# Nanobody variants against a DUF2493 domain-containing protein

Target, a DUF2493 domain-containing protein or one domain of it: MRVLICAGRYYADSRLCRRVLEAFQRLHEVRVVIHGGSQFLGAHIEDWARETGAHIVRYPPNWQLHGKHAERLRNSFMLADSRPDIVLALPGGEDTEELLAQARVRGIQTLSVDAQ

Starting nanobody (VHH): QWQLVESGGGLVQAGGSLRLSCTASGFTSSIFLMGWYRQTAGNEREWVAFITNAEDTAYADSVKGRFTISRDNAKNTVYLQMNSLKPEDTAVYYCAAAGSTPRYRFHWGQGTPVTVSS

This is the structural model for those sequences.
């Protein structure tokens, strides 16, 4: 299974992120982990993938080239290029809703984790 | 071995509610994760919701705000409260469970059909 993890730009709860990834691994074999290079969670996501033997694919925004459009353009390319089976959204509000909307248009299942 | 028994499905009018239950038995270790999938005719199964033993929850966007997952660890039972049901929610609902051991053992129930009529 190819899993895309996303979160709000400043979301930093690595314990929730790890619990969600571990939960998903127990239901499905996660072979590929896809993420957008979160400043706060990216390293934790990649550490988990290395621990479990999953492949890592990272899609950072190009702020220099695209400015305020960088995240939207990255999300479009990331979904098309990586072809995730599912998008797991950690808490994030409006900054994740655009990605989720694009995933739904493409017929990709999305799951949203509740904040506690 | 592991047995998952779903219940609570049936026919309901749009706007109505149903509560699904799933009880797991035959476990030798604690259940780490429980959840629900659903399948409509001609489609692949899709995630509906899951809950961890720490009560972390996740929902499909199509059901968020209408469905609530909960669990009773003493009974090894997961519940799905489905409110404001729509014809699009018509599907066979499958319970799924995984244990807390490093070996991932994924188990499905037989499914419980839900039909939402207009």
């Amino acid at each position: 299974m190819r899993v895309l993890i996303c979160a709000g730009r400043y979301y930093a709860d690595s314990r929730l992120c790890r619990r969600v990834l571990e939960a998903f691994q127990r239901l499905h074999e996660v072979r590929v982990v896809i993420h957008g290079g979160s400043q706060f969670l990216g390293a934790h996501i990649e550490d988990w993938a290395r621990e479990t033997g999953a492949h890592i694919v990272r899609y950072p925004p190009n702020w220099q080239l695209h400015g305020k459009h960088a995240e939207r353009l990255r999300n479009s390319f990331m979904l098309a290029d990586s072809r995730p089976d599912i998008v797991l959204a950690l808490p994030g509000g409006e900054d994740t809703e655009e990605l989720l909307a694009q995933a739904r248009v493409r017929g990709i299942q999305t799951l949203s984790v509740d904040a506690q | 071995q592991w047995q998952l028994v779903e219940s609570g499905g049936g026919l309901v009018q749009a706007g109505g509610s149903l509560r699904l239950s799933c009880t797991a038995s035959g476990f030798t270790s604690s259940i780490f994760l429980m959840g629900w999938y659903r399948q409509t005719a001609g489609n692949e199964r899709e995630w509906v919701a899951f809950i961890t033993n720490a009560e972390d929850t996740a929902y499909a966007d199509s059901v968020k705000g209408r469905f609530t997952i909960s669990r009773d660890n003493a009974k090894n039972t997961v519940y799905l409260q489905m409110n404001s049901l729509k014809p699009e929610d018509t599907a066979v609902y499958y319970c799924a469970a995984a244990g807390s051991t490093p070996r991932y053992r994924f188990h499905w129930g037989q499914g419980t059909p839900v039909t939402v009529s207009s």

The modelled site on the target had two main parts. One was a helix running from Leu16 to Leu27, followed by the loop residues His28 and Glu29. The other was a strand from Thr110 to Val113, flanked by Gln109 and Asp114, with Met1, Ile86 and Arg104 nearby.

All structures and outcomes here were computed, and none came from a binding measurement. Each round compared one binder edit with the parent, the best design up to that point. Residues are numbered sequentially along each chain, without an antibody numbering scheme.

## CDR1 and CDR2 along the helix and strand

Round 1 changed Phe32 to Val in CDR1. The starting design had no reliable pose, so no contacts could be assigned to the phenylalanine. The edit gave a predicted gain and was carried forward. Val32 rested against the target's Arg26, suggesting that a smaller side chain let the loop settle beside the helix.

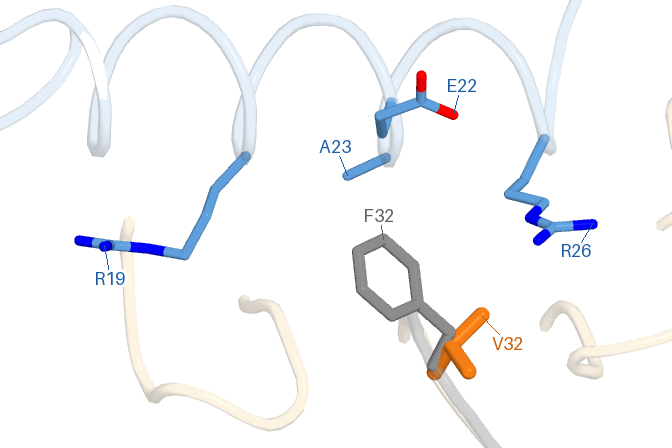
Phe32 to Val, with the old side chain in gray, the new one in orange and target residues Arg19, Glu22, Ala23 and Arg26 in blue. In every panel, a dashed line is a polar contact in that particular model; the text follows the consensus of the predictions, so the two can differ.

In round 2 the edit was Asp56 to Asn in CDR2, where the aspartate touched the target's Leu16 and formed a salt bridge with its Arg19. The variant scored far below the parent and was dropped. It could no longer be placed reliably on the target, perhaps because asparagine gave up the charge without offering any extra surface in exchange.

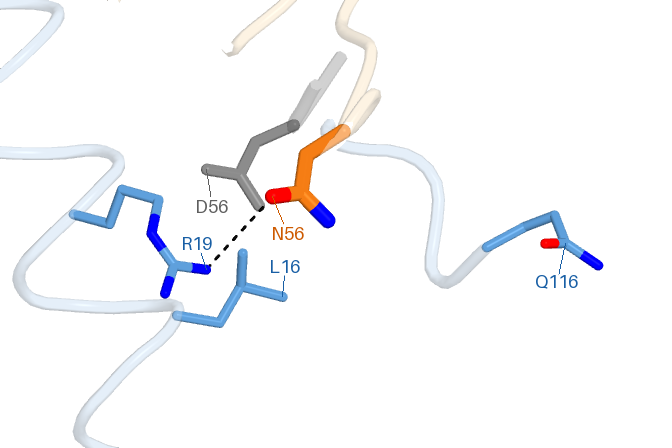
Asp56 to Asn, beside target residues Leu16, Arg19 and Gln116.

Round 3 changed the neighboring Thr57 to Pro. The threonine made two hydrogen bonds to the target's Asp114, one of them between the two backbones. This edit was predicted to weaken binding and was not kept. No dependable pose remained. Proline lacks an amide hydrogen and restricts the chain, either of which could have upset the backbone pairing.

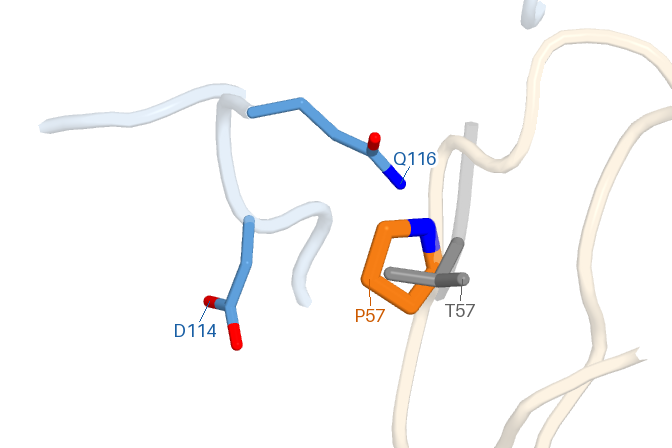
Thr57 to Pro, with target residues Asp114 and Gln116.

Round 4 tried Thr57 to Leu at the same contact with Asp114. The result was about level with the parent, which stayed in place. Leucine preserved the backbone hydrogen bond and lost the other, implying that the threonine hydroxyl contributed little.

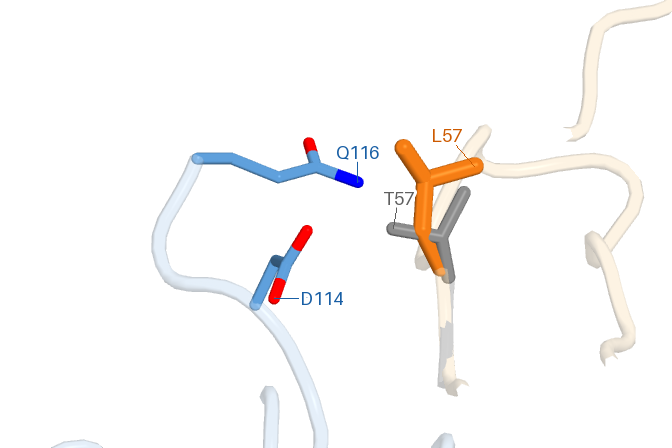
Thr57 to Leu, near the target's Asp114 and Gln116.

In round 5, Thr57 to Ala cut the side chain facing Asp114 down to a methyl group. The edit was predicted to be harmless but was not adopted. The backbone bond survived, although the binder's Tyr37 lost a hydrogen bond to target His28 and its Trp47 lost contact with target Phe24. Position 57 appeared to work mainly through its backbone.

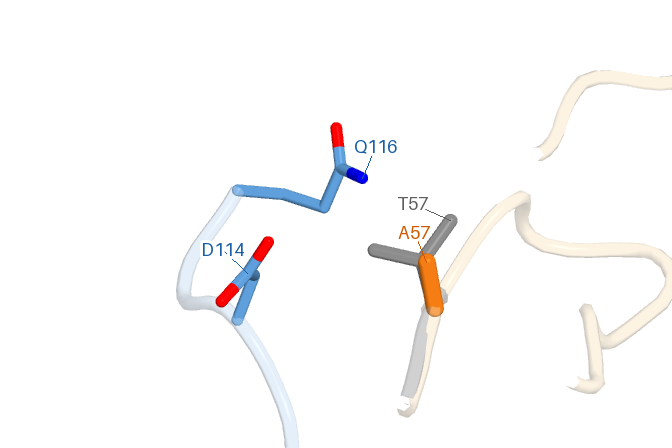
Thr57 to Ala, shown with target residues Asp114 and Gln116.

Round 6 returned to CDR1 with Leu33 to Pro. The leucine lay against Ala23 and Leu27 on the target helix. A large predicted gain made this variant the new parent. Pro33 kept both contacts and also reached Arg26, which the binder's Val32 no longer touched, while the binder's Phe50 gained contacts with target Val20, Phe24 and Leu27. The compact, rigid ring may have let the surrounding surface sit more closely on the helix's nonpolar face.

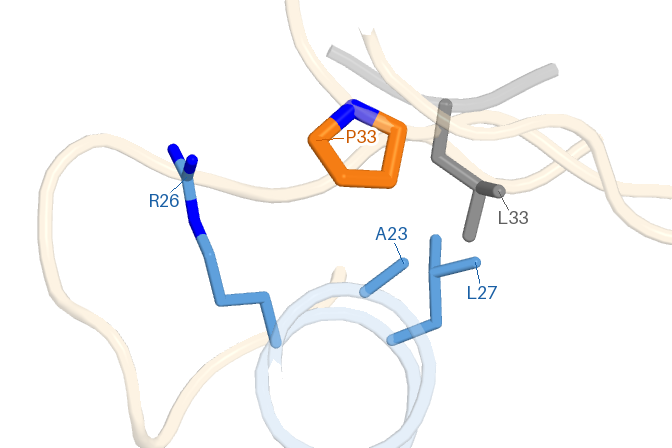
Leu33 to Pro, against target residues Ala23, Arg26 and Leu27.

## CDR3 at the helix end and CDR2 at the strand

Round 7 changed Arg105 to Ser in CDR3, where the arginine only grazed the target's Arg26. Predicted binding was essentially unchanged, and the parent was retained. Serine made a similarly faint contact, and the binder's Tyr104 now touched target Glu29. The long, charged side chain seemed dispensable.

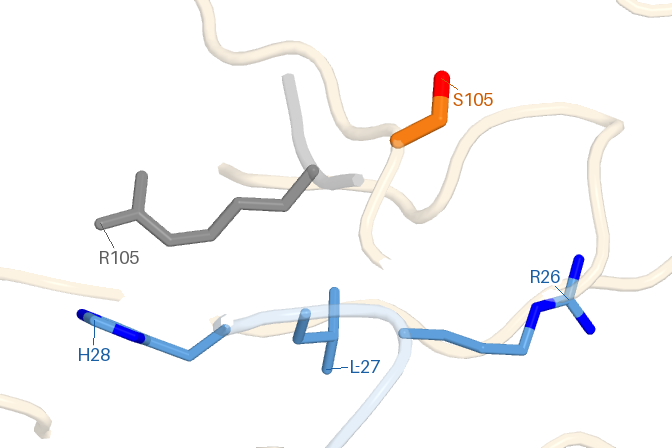
Arg105 to Ser, with target residues Arg26, Leu27 and His28.

The edit in round 8 was Tyr59 to Phe, at a CDR2 residue whose backbone was hydrogen-bonded to that of the target's Ser112. It scored alongside the parent and was set aside. Phenylalanine kept that bond and leaned on target Asp114, while the binder's Tyr37 lost its packing against target His28. The hydroxyl at position 59 was apparently unnecessary.

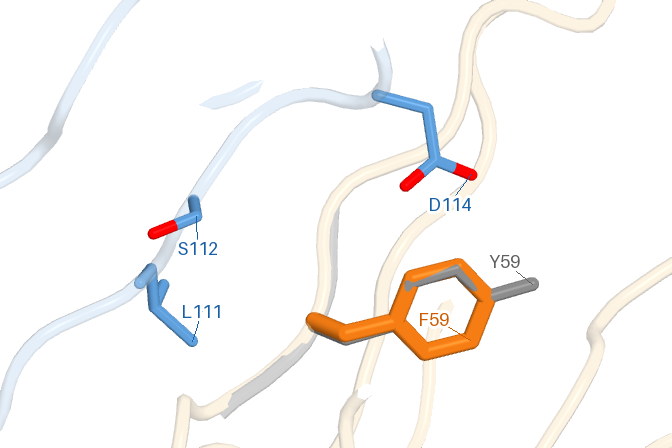
Tyr59 to Phe, beside target residues Leu111, Ser112 and Asp114.

Round 9 changed Arg103 to Lys, at a CDR3 position with no lasting target contact. The edit was predicted to be neutral and was not kept. Lysine found no steady partner either, which probably explained the tolerance. The packing of Tyr37 on the target's His28 again lapsed without evident cost.

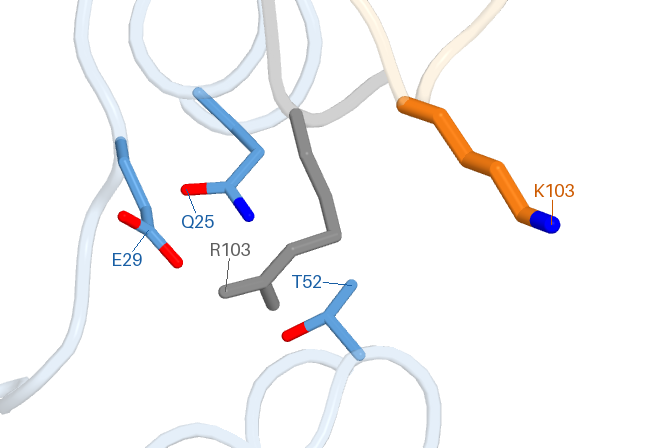
Arg103 to Lys, with the target's Gln25, Glu29 and Thr52.

In round 10, Tyr104 to Met replaced another CDR3 side chain that had no consistent contact in the parent. Neither a gain nor a loss was predicted, so tyrosine stayed. Methionine brushed the target's Arg26, probably too lightly to matter, and the binder's Tyr37 again stopped packing against His28.

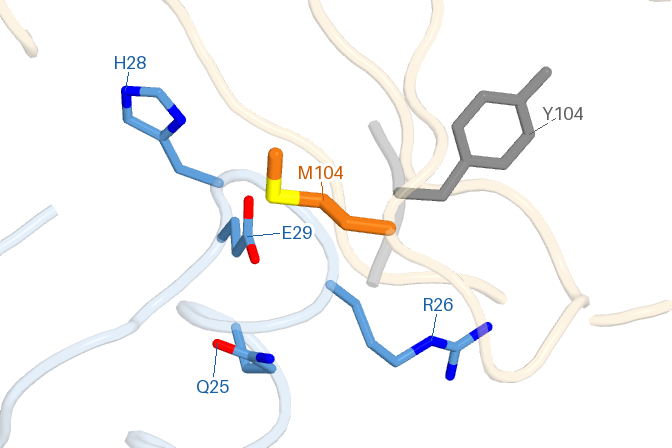
Tyr104 to Met, near target residues Gln25, Arg26, His28 and Glu29.

Round 11 put a branched side chain at the same unengaged position, with Tyr104 to Ile. The variant was expected to bind about as well as the parent and was not taken further. Isoleucine did pack against the target's Gln25, but a nonpolar group on this polar residue may have offered little benefit.

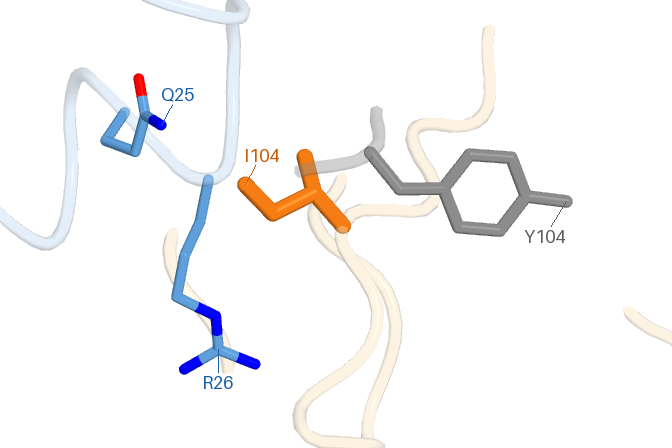
Tyr104 to Ile, next to target residues Gln25 and Arg26.

Round 12 changed Tyr59 to Met, removing the aromatic ring from the residue paired with target Ser112. Predicted binding held steady, and the parent stood. The backbone hydrogen bond persisted, suggesting that it did not depend on the ring.

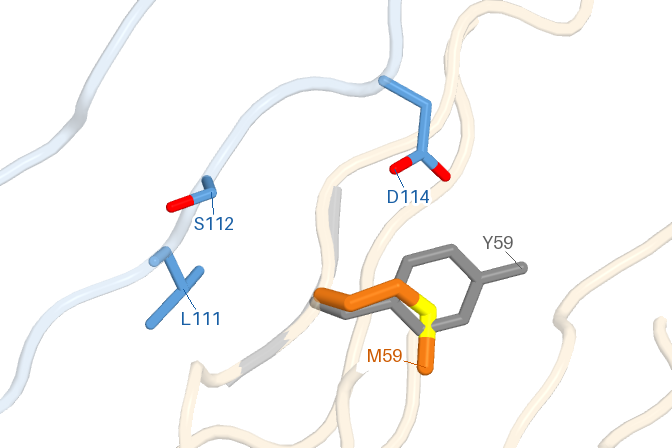
Tyr59 to Met, with target residues Leu111, Ser112 and Asp114.

In round 13, Ala97 to Leu enlarged a CDR3 residue in marginal contact with the target's Leu27. This scored about the same as the parent and was not retained. Leucine also only skimmed Leu27, so its added bulk seemed to bury little more of the target. Elsewhere, the binder's Trp47 picked up packing against target Gln109.

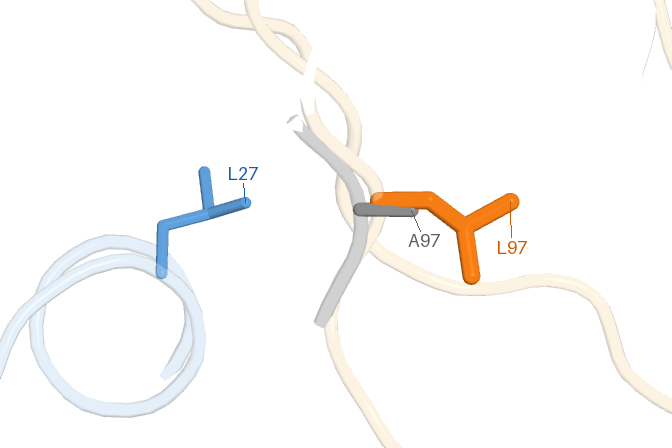
Ala97 to Leu, beside the target's Leu27.

Round 14 tested Tyr59 to Asn, placing a small polar residue at the backbone link to target Ser112. The edit was predicted to be harmless, and the parent remained. Asparagine kept the link and added a hydrogen bond to target Asp114. An exposed bond of this kind competes with water, which may be why it brought no advantage.

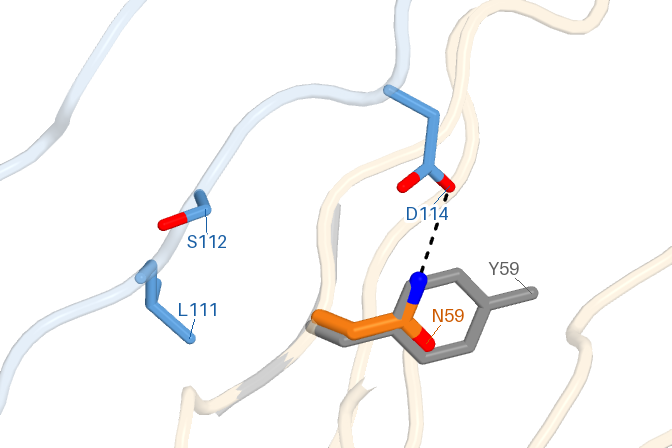
Tyr59 to Asn, alongside target residues Leu111, Ser112 and Asp114.

## CDR2 and CDR3 on the helix face

Round 15 changed Thr52 to Ile in CDR2, where the threonine sat against the target's Ala23. The edit brought a large predicted loss and was rejected. Isoleucine touched both Val20 and Ala23, but the binder's Phe50 lost contact with target Val20 and Leu88, and its Thr57 lost a hydrogen bond to Asp114. The larger side chain may have crowded the helix, or the hydroxyl may have supported the loop's shape. The contacts alone did not explain the size of the loss.

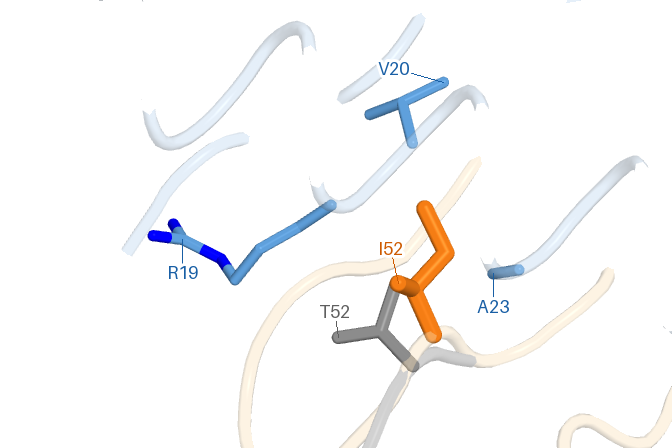
Thr52 to Ile, facing target residues Arg19, Val20 and Ala23.

In round 16, Thr52 to Glu introduced a negative charge at the same contact with Ala23. This variant was expected to be a much weaker binder and was discarded. It had no reliable pose. Glutamate and isoleucine differ in polarity but both exceed threonine in size, so limited room was a plausible shared cause.

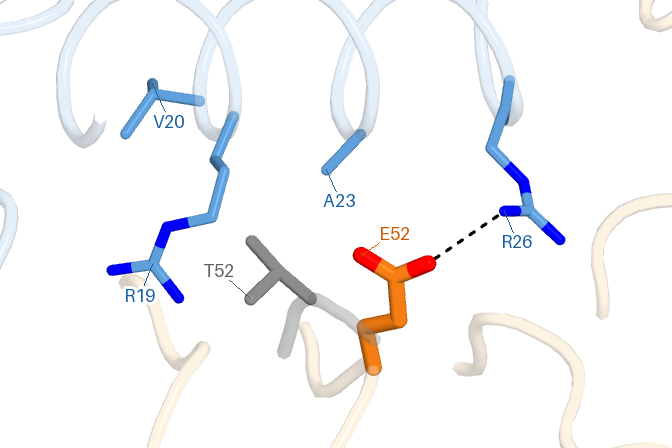
Thr52 to Glu, with target residues Arg19, Val20, Ala23 and Arg26.

Round 17 changed Phe106 to Pro in CDR3, where the phenylalanine had no stable contact with the target. The edit was predicted to strengthen binding and was carried forward. Pro106 packed against target Leu27, as the binder's Ala98 and Tyr104 now did, and its Thr101 gained a backbone hydrogen bond to target Arg26. In exchange, Trp47 lost contact with target Leu27, and Phe50 with target Val20 and Leu88. Proline probably favored a CDR3 shape that wrapped around the end of the helix.

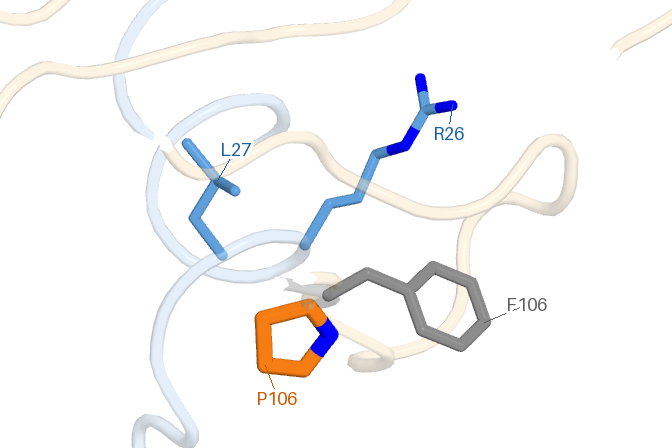
Phe106 to Pro, near target residues Arg26 and Leu27.

In round 18, Asp56 to Tyr replaced the residue that touched the target's Leu16 and formed the salt bridge with Arg19. The variant scored level with the parent and was not adopted. Tyrosine lay across target Leu16, Arg19 and Val20, and the binder's Ala58 gained contact with target Leu111. Broader packing may have made up for the missing charge as asparagine could not, although those two edits were made in different parents.

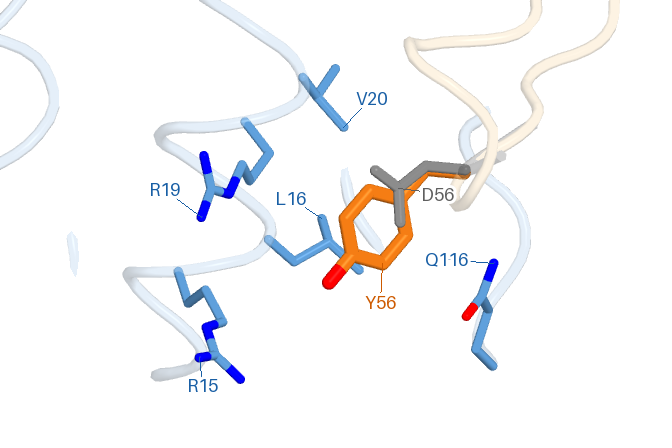
Asp56 to Tyr, with target residues Arg15, Leu16, Arg19, Val20 and Gln116.

## The whole interface

The best design came from round 17 and combined Phe32 to Val, Leu33 to Pro and Phe106 to Pro. Its interface was modelled with confidence, and it was expected to be a much stronger binder than the start.

Final nanobody: QWQLVESGGGLVQAGGSLRLSCTASGFTSSIVPMGWYRQTAGNEREWVAFITNAEDTAYADSVKGRFTISRDNAKNTVYLQMNSLKPEDTAVYYCAAAGSTPRYRPHWGQGTPVTVSS

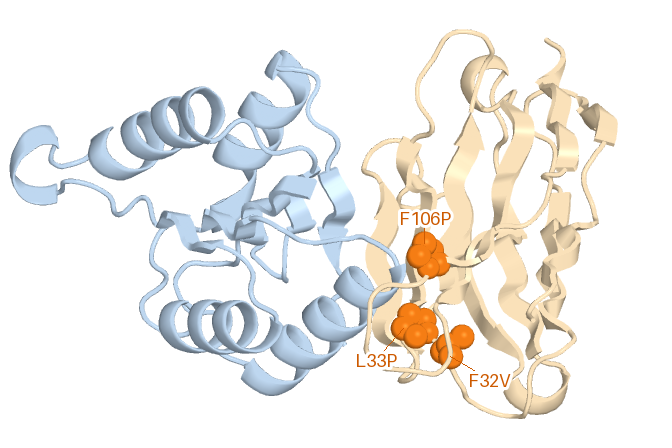
The final complex, with the target in pale blue, the binder in pale orange and the side chains that differ from the start as orange spheres.

Along the target helix, the predictions favored compact binder residues: valine over phenylalanine at 32, proline at 33 against Ala23, Arg26 and Leu27, threonine at 52 against Val20 and Ala23, and proline at 106 against Leu27. Position 56 was served either by an aspartate paired with target Arg19 or by a tyrosine large enough to cover it. CDR3 held the target's Gln25 and Arg26 through backbone hydrogen bonds. Side-chain edits at 97, 103, 104 and 105 made little difference, though all were tried before Pro106 was present.

Along the strand, the predictions favored intact backbone pairing of binder positions 57 and 59 with target Asp114 and Ser112, with considerable freedom in the side chains. Several unedited binder residues also carried the modelled interface, although alternatives went untested. The aromatic Tyr37 and Phe50 met target His28 and Phe24, respectively, and Trp47 covered Met1, His28, Ile86, Gln109 and Leu111. The binder's Asp61 formed a salt bridge with target Arg104 and hydrogen bonds with Thr110 and Ser112.

The predictions argued against proline at 57, a larger side chain at 52, and removal of the charge at 56 without added packing to replace it.